The target was bacterial pseudoazurin: MKKSLFALLLTASVSAFAANYEVKMLNNGAEGGMVFEPGFVKAAVGDTVTFKPTHKGHWVQSKAVPEGVEGFLSEEDKEFTLKLTKEGVYVYTCPPHRLMNMSGVIQAGKAVNKAQAQAAVEEMEKRAMQNKGRLKKYLEQVK

The starting antibody Fv, numbered sequentially along each chain, was: VH: QVQLVQSGAEVKKPGASVKVSCKAFGYTFTDYYIHWVRQAPGQGLEWVGWIEPENGFTNYAQKFQGRVTMTRDTSISTAYMELSRLRSDDTAVYYCARLPSRRLKSAIWGQGTMVTVSS VL: DIQMTQSPSSVSASVGDRVTIACRASESVYDKLNWYQQRPGKAPQLLIYAANKLKSGVPSRFSGSGSGTDFTLTINSLQPEDFATYYCQQSLETPLTFGGGTKLEIK

Backbone model:
Amino acid sequence: MKKSLFALLLTASVSAFAANYEVKMLNNGAEGGMVFEPGFVKAAVGDTVTFKPTHKGHWVQSKAVPEGVEGFLSEEDKEFTLKLTKEGVYVYTCPPHRLMNMSGVIQAGKAVNKAQAQAAVEEMEKRAMQNKGRLKKYLEQVK
Amino acid sequence: QVQLVQSGAEVKKPGASVKVSCKAFGYTFTDYYIHWVRQAPGQGLEWVGWIEPENGFTNYAQKFQGRVTMTRDTSISTAYMELSRLRSDDTAVYYCARLPSRRLKSAIWGQGTMVTVSS
Amino acid sequence: DIQMTQSPSSVSASVGDRVTIACRASESVYDKLNWYQQRPGKAPQLLIYAANKLKSGVPSRFSGSGSGTDFTLTINSLQPEDFATYYCQQSLETPLTFGGGTKLEIK
């Protein structure tokens, strides 16, 4: 009766390299004026989102972040890379174009703060004077 | 010298419209926002909105949305603000201004245009 | 919208006094805060931008401080030409908003 030698199965721990998602900051895009493209990003914790200053006059301010995440405000016309350090929904805007609803949504993993994000989106939609409903549609993609 | 020069005072009746002009001198008109700010007699400053002269995009404060239109003519470096359906509480000095930003360490204000709305 | 609250609404002071004017934002505006001086019958003039940076040509007796939600304008050794109304204004996001003003009067 022979001993079966189990070969050591090296489960390759594939360190999934963090994905990087690019979001363009545009004066005009497929969804109208003053737009982030794409406006919704589905990502994982550890991934990054890079905001590209494709057109002038834009930057990024957080309006909702998961608990324990520091809010962010980037520099005008500079590339900005956001690291998604915690699960949840990140809502952001371009401050000078907030009333034009130049805003977007990122989901990292589970939407653990969806109610907080929804409250922020409702407030921003209430204030928007142009492109109404844009940010609400992005939030509807959060699962 | 850098300056903003506005059109003269206006007297209007309720329900009318007014269009104020603001001509820029001494700088590249399309490089900076033109803001409109009003001040009722004895009151503080109130932001009405802005226009981006390069592309014509506008932002208005909520209370003026639907009554204000901001335009520009880049060939003559001139911005305009039109306010419709005037009320007595629209009586104010209306300023155009180039306000500070990350790239601009100064402010230039027009001399102001008095708009009086009375029966 | 970001509400800006100034205090006091008025102050009486004498030439040579030190005056401090407070400005509070309803939410953080970081350092995106400007101060203007307005003399009677004149357009406003910039004093301070980015919370604490003195506009070129403004006398050094003016200074700004603060960040986030709480800001102050200080005038050291008040001069006769300083009797005016002072406004703070946030420049973070639209709609841009001003404080209610502080009228500085001669005692």
């Amino acid at each position: 009766m022979k001993k079966s030698l189990f070969a050591l199965l090296l489960t390759a721990s594939v360190s999934a390299f963090a994905a990087n998602y690019e979001v363009k900051m545009l004066n005009n895009g497929a969804e109208g004026g003053m737009v982030f493209e794409p406006g919704f990003v589905k990502a994982a914790v550890g991934d990054t989102v890079t905001f590209k200053p494709t057109h002038k006059g834009h930057w990024v301010q957080s309006k909702a972040v998961p608990e324990g995440v520091e809010g962010f405000l980037s520099e005008e016309d500079k590339e900005f890379t956001l690291k998604l350090t915690k699960e949840g929904v990140y809502v952001y805007t371009c401050p000078p174009h907030r009333l034009m609803n130049m805003s977007g949504v990122i989901q990292a993993g589970k939407a653990v703060n969806k109610a907080q994000a929804q409250a922020a989106v409702e407030e921003m939609e209430k204030r928007a004077m142009q492109n109404k409903g844009r940010l609400k549609k992005y939030l509807e993609q959060v699962k | 010298q850098v300056q903003l020069v506005q059109s003269g005072a206006e007297v209007k009746k309720p329900g009318a419209s007014v269009k104020v002009s603001c001509k820029a001198f001494g700088y590249t008109f399309t490089d900076y926002y033109i803001h409109w700010v009003r001040q009722a007699p004895g009151q503080g400053l109130e932001w009405v909105g802005w226009i981006e002269p390069e592309n014509g995009f506008t932002n208005y404060a909520q209370k003026f949305q639907g009554r204000v239109t901001m335009t520009r003519d880049t060939s003559i470096s001139t911005a305009y603000m039109e306010l419709s359906r005037l009320r007595s509480d629209d009586t104010a000095v209306y300023y155009c201004a180039r306000l500070p930003s990350r790239r601009l360490k100064s402010a230039i204000w027009g001399q102001g245009t008095m708009v009086t709305v009375s029966s | 919208d970001i509400q800006m609250t100034q205090s006091p609404s008025s102050v009486s002071a004498s030439v040579g006094d030190r005056v401090t004017i407070a400005c509070r934002a309803s939410e953080s505006v970081y350092d995106k805060l400007n101060w203007y001086q307005q003399r009677p019958g004149k357009a406003p003039q910039l004093l301070i931008y980015a919370a604490n940076k003195l506009k070129s040509g403004v006398p050094s007796r003016f200074s700004g401080s603060g960040s986030g939600t709480d800001f102050t304008l200080t005038i050291n050794s008040l001069q006769p030409e300083d009797f005016a109304t002072y406004y703070c204004q946030q420049s973070l996001e639209t709609p841009l908003t001003f404080g209610g003003g502080t009228k500085l009067e001669i005692k």

All structures and outcomes below were predicted by computation, and no affinity was measured.

The first design carried VH Arg103Asn/VL Tyr30His. In the starting Fv, which served as the baseline, VH Arg103 formed salt bridges with target Glu76 and Asp77, and VL Tyr30 rested on target Leu73. The pair was computed to be unfavorable. No reliable complex was predicted. Loss of a positive charge beside two acidic residues was a plausible cause, although the changes were not separated.

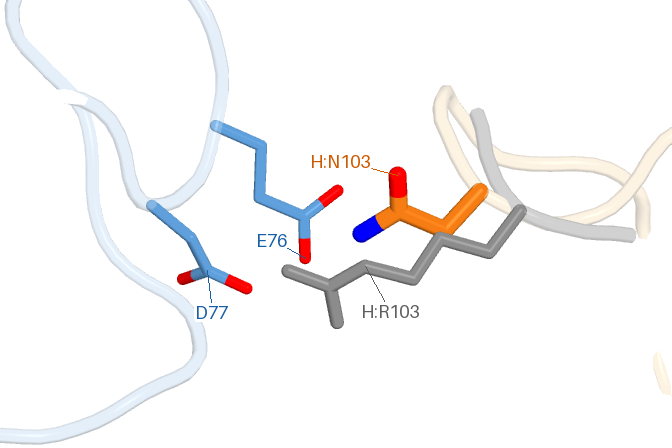
VH Arg103Asn is shown near target Glu76 and Asp77, with the old side chain gray, the new one orange and target residues blue. Only one of the repeated predictions is pictured each time, with dashes for its possible hydrogen bonds; the description keeps to bonds found in a majority of the models.

VL Glu93Phe/Pro95Asp altered CDR-L3, where the glutamate paired with target Lys63 and Arg98 and the proline lay against target Leu99. This design was computed to be strongly unfavorable, and its position on the target was uncertain. Removing the salt bridges or placing a charge beside a leucine could each have contributed.

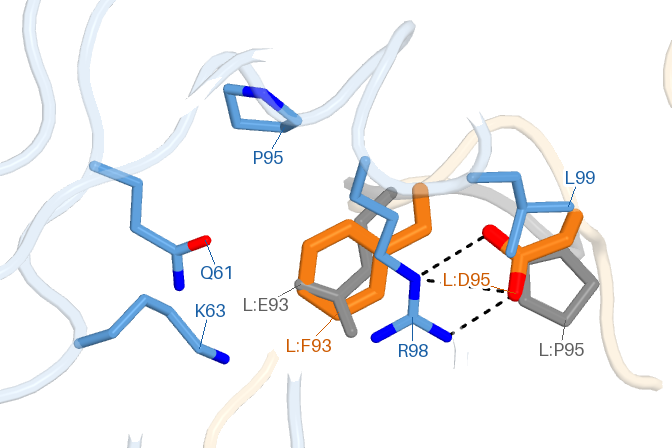
VL Glu93Phe/Pro95Asp is shown with target Lys63, Arg98 and Leu99.

VL Tyr30Arg replaced the CDR-L1 ring that contacted target Leu73. The change was computed to be unfavorable. Arginine still reached Leu73, suggesting that a flexible, charged side chain suited this nonpolar contact less well than tyrosine.

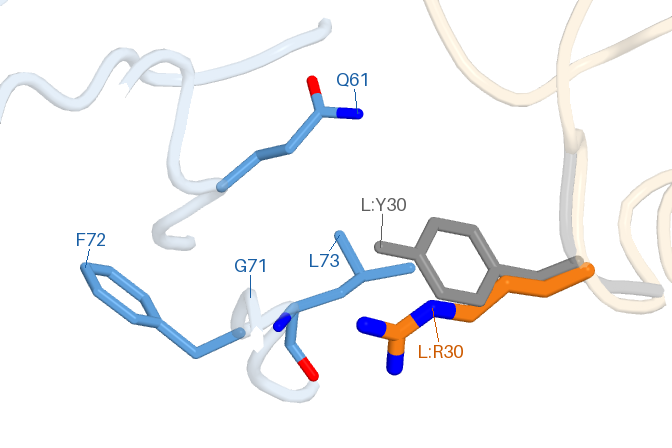
VL Tyr30Arg is shown beside target Gln61, Phe72 and Leu73.

In VL Tyr30Val/Leu92Asn, both original residues touched target Leu73, and the leucine also met target Gln61. Together the changes were computed to be strongly unfavorable. No dependable binding geometry emerged. A shorter side chain at one position and a polar one at the other may have left Leu73 poorly covered.

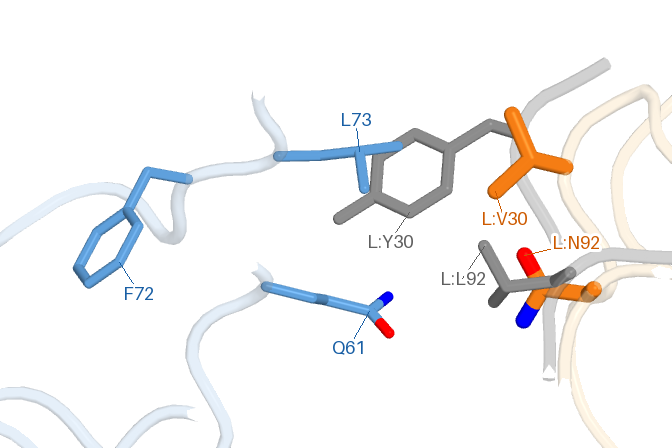
VL Tyr30Val/Leu92Asn is shown with target Gln61, Phe72 and Leu73.

The next design was VL Thr94Ser/Leu96Ile. The threonine hydrogen-bonded with target Pro95, Pro96 and Arg98 and packed against Pro96 and Leu99, whereas the leucine had no persistent target contact. Computed to be favorable, this design became the baseline. Serine kept the hydrogen bonds and the Leu99 contact. Elsewhere, VH Tyr33 met target Pro96, VH Trp50 shifted from Pro96 to His97, and VH Gln62 gained a hydrogen bond to target Arg127. The target loop may have settled more comfortably between the chains, but neither change could be credited alone.

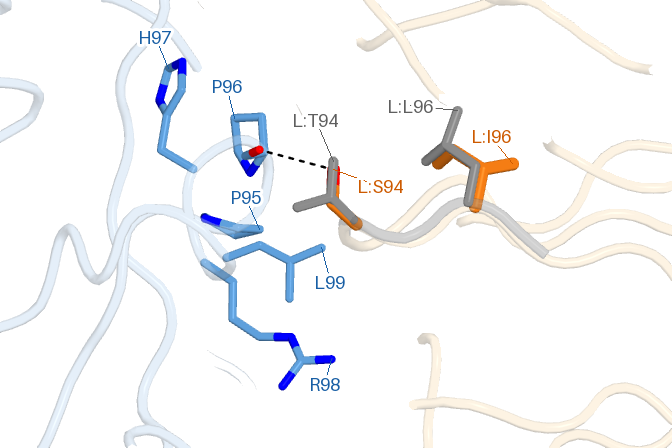
VL Thr94Ser/Leu96Ile is shown along target Pro95 to Leu99.

VL Ser94Asp put a carboxylate in place of the serine that bonded to target Pro95, Pro96 and Arg98. On this baseline it was computed to be strongly unfavorable. The complex could not be modelled reliably, leaving no contacts to explain the result.

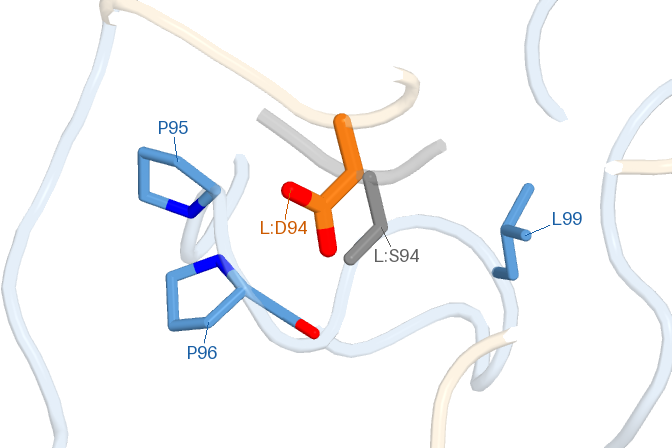
VL Ser94Asp is shown with target Pro95, Pro96 and Leu99.

VH Tyr33Phe/Phe57Tyr removed one ring hydroxyl and added another. VH Tyr33 touched target Pro96 and hydrogen-bonded to His97, while VH Phe57 lay against target Met34 and Met100. The exchange was computed to be roughly neutral and was not retained. Both rings kept their packing partners, although the His97 bond and a contact between VH Arg102 and target Leu73 disappeared. The rings probably mattered more than the hydroxyls, unless opposing effects cancelled.

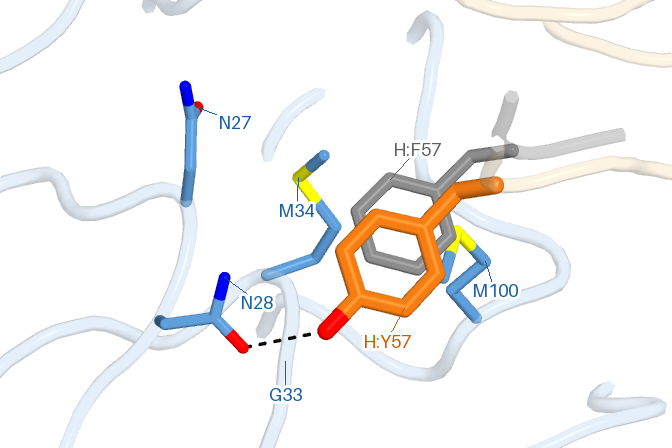
VH Phe57Tyr is shown near target Asn27, Met34 and Met100.

VH Asn55Ala/Phe57Leu reduced two side chains in CDR-H2. The asparagine only grazed target Asn27 and Met34, and the phenylalanine contacted target Met34 and Met100. The pair was computed to be favorable and was carried forward. Alanine made no lasting contact, leucine kept Met34, and VH Trp50 picked up Met100. VH Arg102 gained a backbone hydrogen bond to target Glu76 but approached the like-charged Lys78, and some contacts were lost, including the bond from VH Glu52 to target His97. Removing a polar amide that lacked a good partner may have helped.

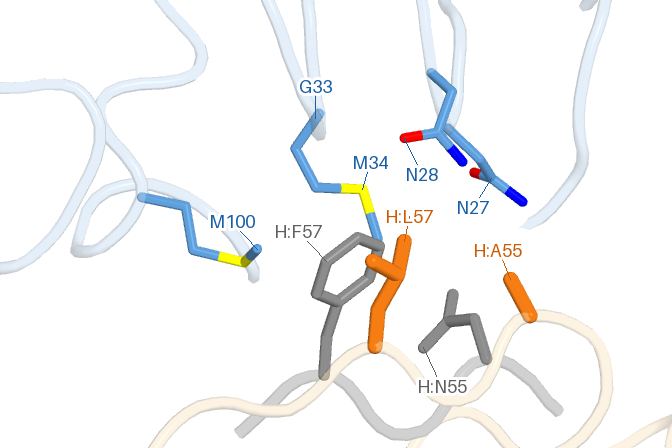
VH Asn55Ala/Phe57Leu is shown with target Asn27, Met34 and Met100.

VH Leu57Phe restored the ring where leucine touched target Met34. Its computed effect was about neutral, so leucine stayed. Phenylalanine reached target Gly33, Met34 and Met100, but the broader contact brought no evident benefit. This pointed to VH Asn55Ala as the likelier source of the preceding gain.

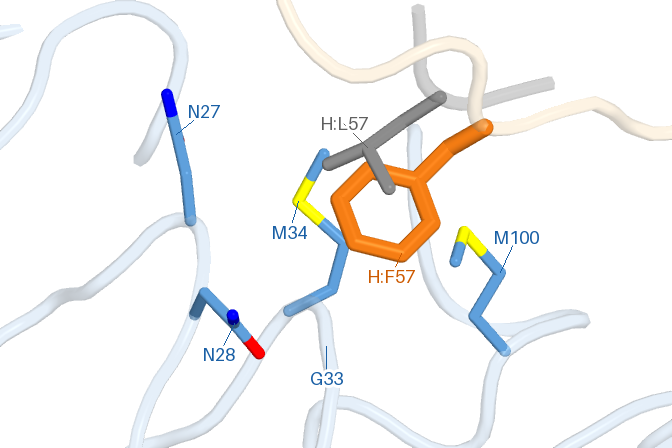
VH Leu57Phe is shown beside target Gly33, Met34 and Met100.

VH Arg102Glu/VL Ile96Trp combined a charge reversal with added bulk. The CDR-H3 arginine formed a salt bridge with target Glu75 and lay along Glu76 and Lys78, while the isoleucine had no consistent target contact. The design was computed to be strongly unfavorable and gave no reliable complex. Repulsion from the target glutamates was a likely factor, though tryptophan could also have crowded the neighboring antibody loops.

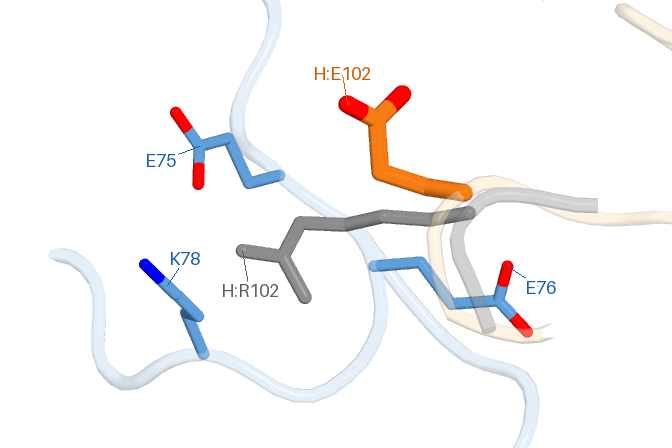
VH Arg102Glu is shown with target Glu75, Glu76 and Lys78.

VH Leu57Gly removed the side chain resting on target Met34. This single change was computed to be strongly unfavorable, with no well-defined placement on the target. Since leucine, phenylalanine and tyrosine had all been accommodated, the position appeared to need nonpolar bulk more than a particular shape. Glycine may also have loosened CDR-H2.

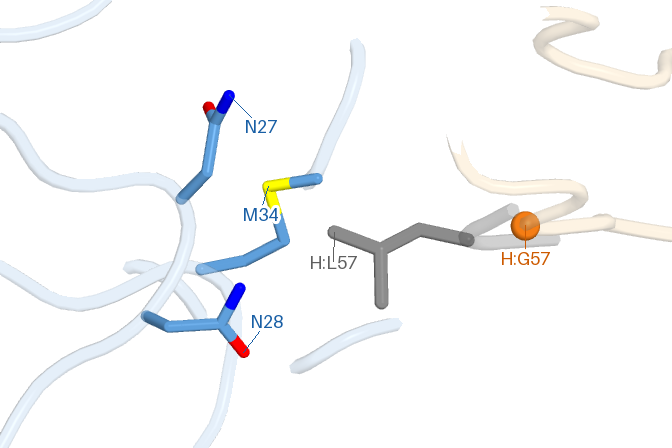
VH Leu57Gly is shown near target Asn27, Asn28 and Met34.

In VH Asn59Phe/Arg102Pro, the asparagine had touched target Leu99, and the arginine had supplied a salt bridge to target Glu75 and a backbone hydrogen bond to Glu76. The computed outcome was strongly unfavorable. New contacts could not be assigned with confidence. Proline, which lacks both the charge and a backbone amide hydrogen, may have disrupted CDR-H3, but crowding by phenylalanine was also possible.

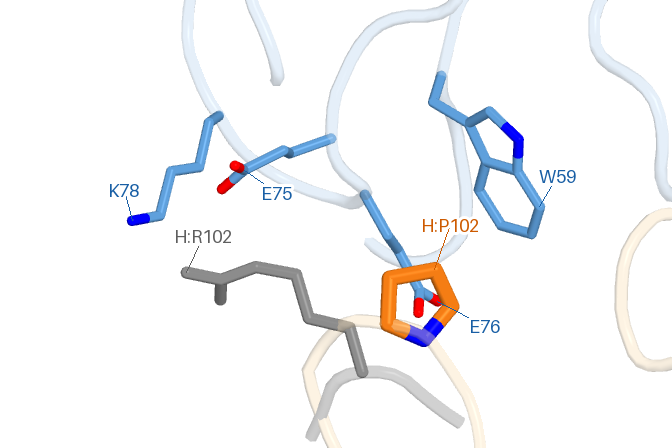
VH Arg102Pro is shown with target Trp59, Glu75, Glu76 and Lys78.

VH Ala55Leu lengthened a residue that had no stable contact with the target. The change was computed to be favorable and entered the baseline. Leucine packed against target Asn27, probably adding buried surface without the cost of stripping water from the original asparagine.

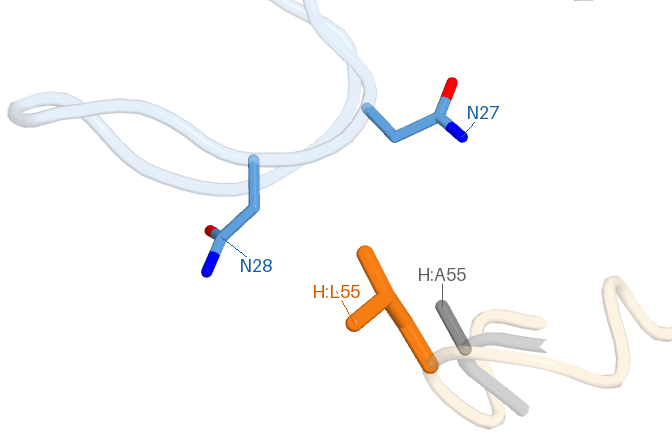
VH Ala55Leu is shown beside target Asn27 and Asn28.

VL Glu93Val replaced the glutamate that lay against target Pro95 and formed a salt bridge with target Arg98. It was computed to be unfavorable. Valine touched both residues but could not form the bridge. VL Asp1 also lost its bridge to Arg98, and VL Ser94 lost its backbone bond with target Pro95 and its packing against Pro96. The glutamate thus seemed to support the surrounding network as well as supply charge.

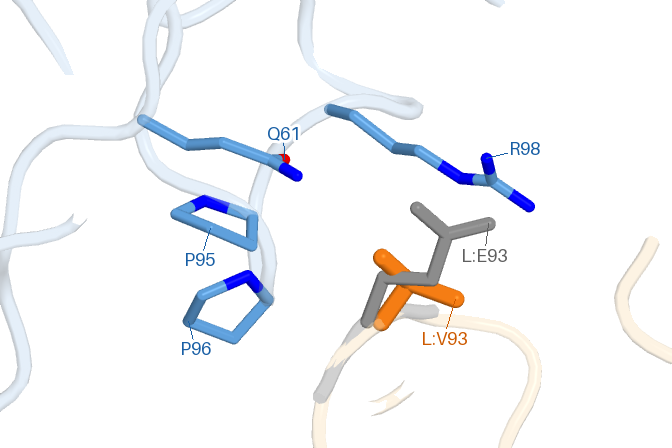
VL Glu93Val is shown with target Pro95, Pro96 and Arg98.

VL Ser94Asp was then made on the current baseline, where serine hydrogen-bonded with target Pro95, Pro96 and Arg98 and rested on Pro96. Here the change was computed to be favorable and was kept. Aspartate preserved the backbone bonds to Pro95 and Arg98, exchanged the Pro96 bond for bonds to the backbone of Arg98 and Leu99, and packed along Pro96 to Leu99. VH Asn59 moved from target Leu99 to Met100, and VH Arg102 lost a bond to the backbone of target Glu76. A carboxylate accepting bonds from successive backbone amides could account for the gain. However, the same change had been strongly unfavorable on a baseline differing only at VH positions 55 and 57. Those residues may have influenced how the target was seated, but the contacts did not establish why the outcome reversed.

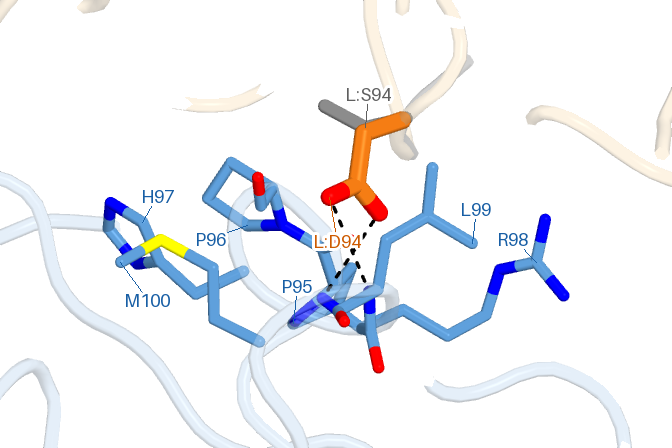
VL Ser94Asp is shown along target Pro95 to Met100.

This last design was the best overall and was computed to be far more favorable than the start, with a confidently predicted interface. It carried VH Asn55Leu/Phe57Leu and VL Thr94Asp/Leu96Ile: VH: QVQLVQSGAEVKKPGASVKVSCKAFGYTFTDYYIHWVRQAPGQGLEWVGWIEPELGLTNYAQKFQGRVTMTRDTSISTAYMELSRLRSDDTAVYYCARLPSRRLKSAIWGQGTMVTVSS VL: DIQMTQSPSSVSASVGDRVTIACRASESVYDKLNWYQQRPGKAPQLLIYAANKLKSGVPSRFSGSGSGTDFTLTINSLQPEDFATYYCQQSLEDPITFGGGTKLEIK

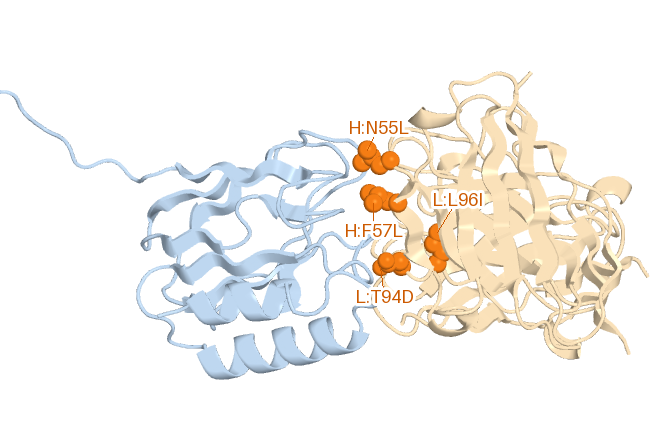
The final complex is shown with the target pale blue, the Fv pale orange and side chains that differ from the start as orange spheres.

Overall, the predictions favored a binder that held the target loop from Pro95 to Met100 between CDR-L3 and VH Tyr33, Trp50 and Asn59. They favored glutamate at VL 93 opposite target Arg98 and a small hydrogen-bonding residue at VL 94, where aspartate helped only in the design with leucines at VH 55 and 57. Nonpolar bulk suited those two VH positions, against target Asn27 and Met34. VL Tyr30 and Leu92 covered target Leu73, and VH Arg102 and Arg103 matched the acidic target stretch from Glu75 to Asp77, although much of that evidence came from paired changes. The predictions argued against removing those arginines or VL Glu93, placing glycine at VH 57, or putting smaller or more polar side chains over target Leu73.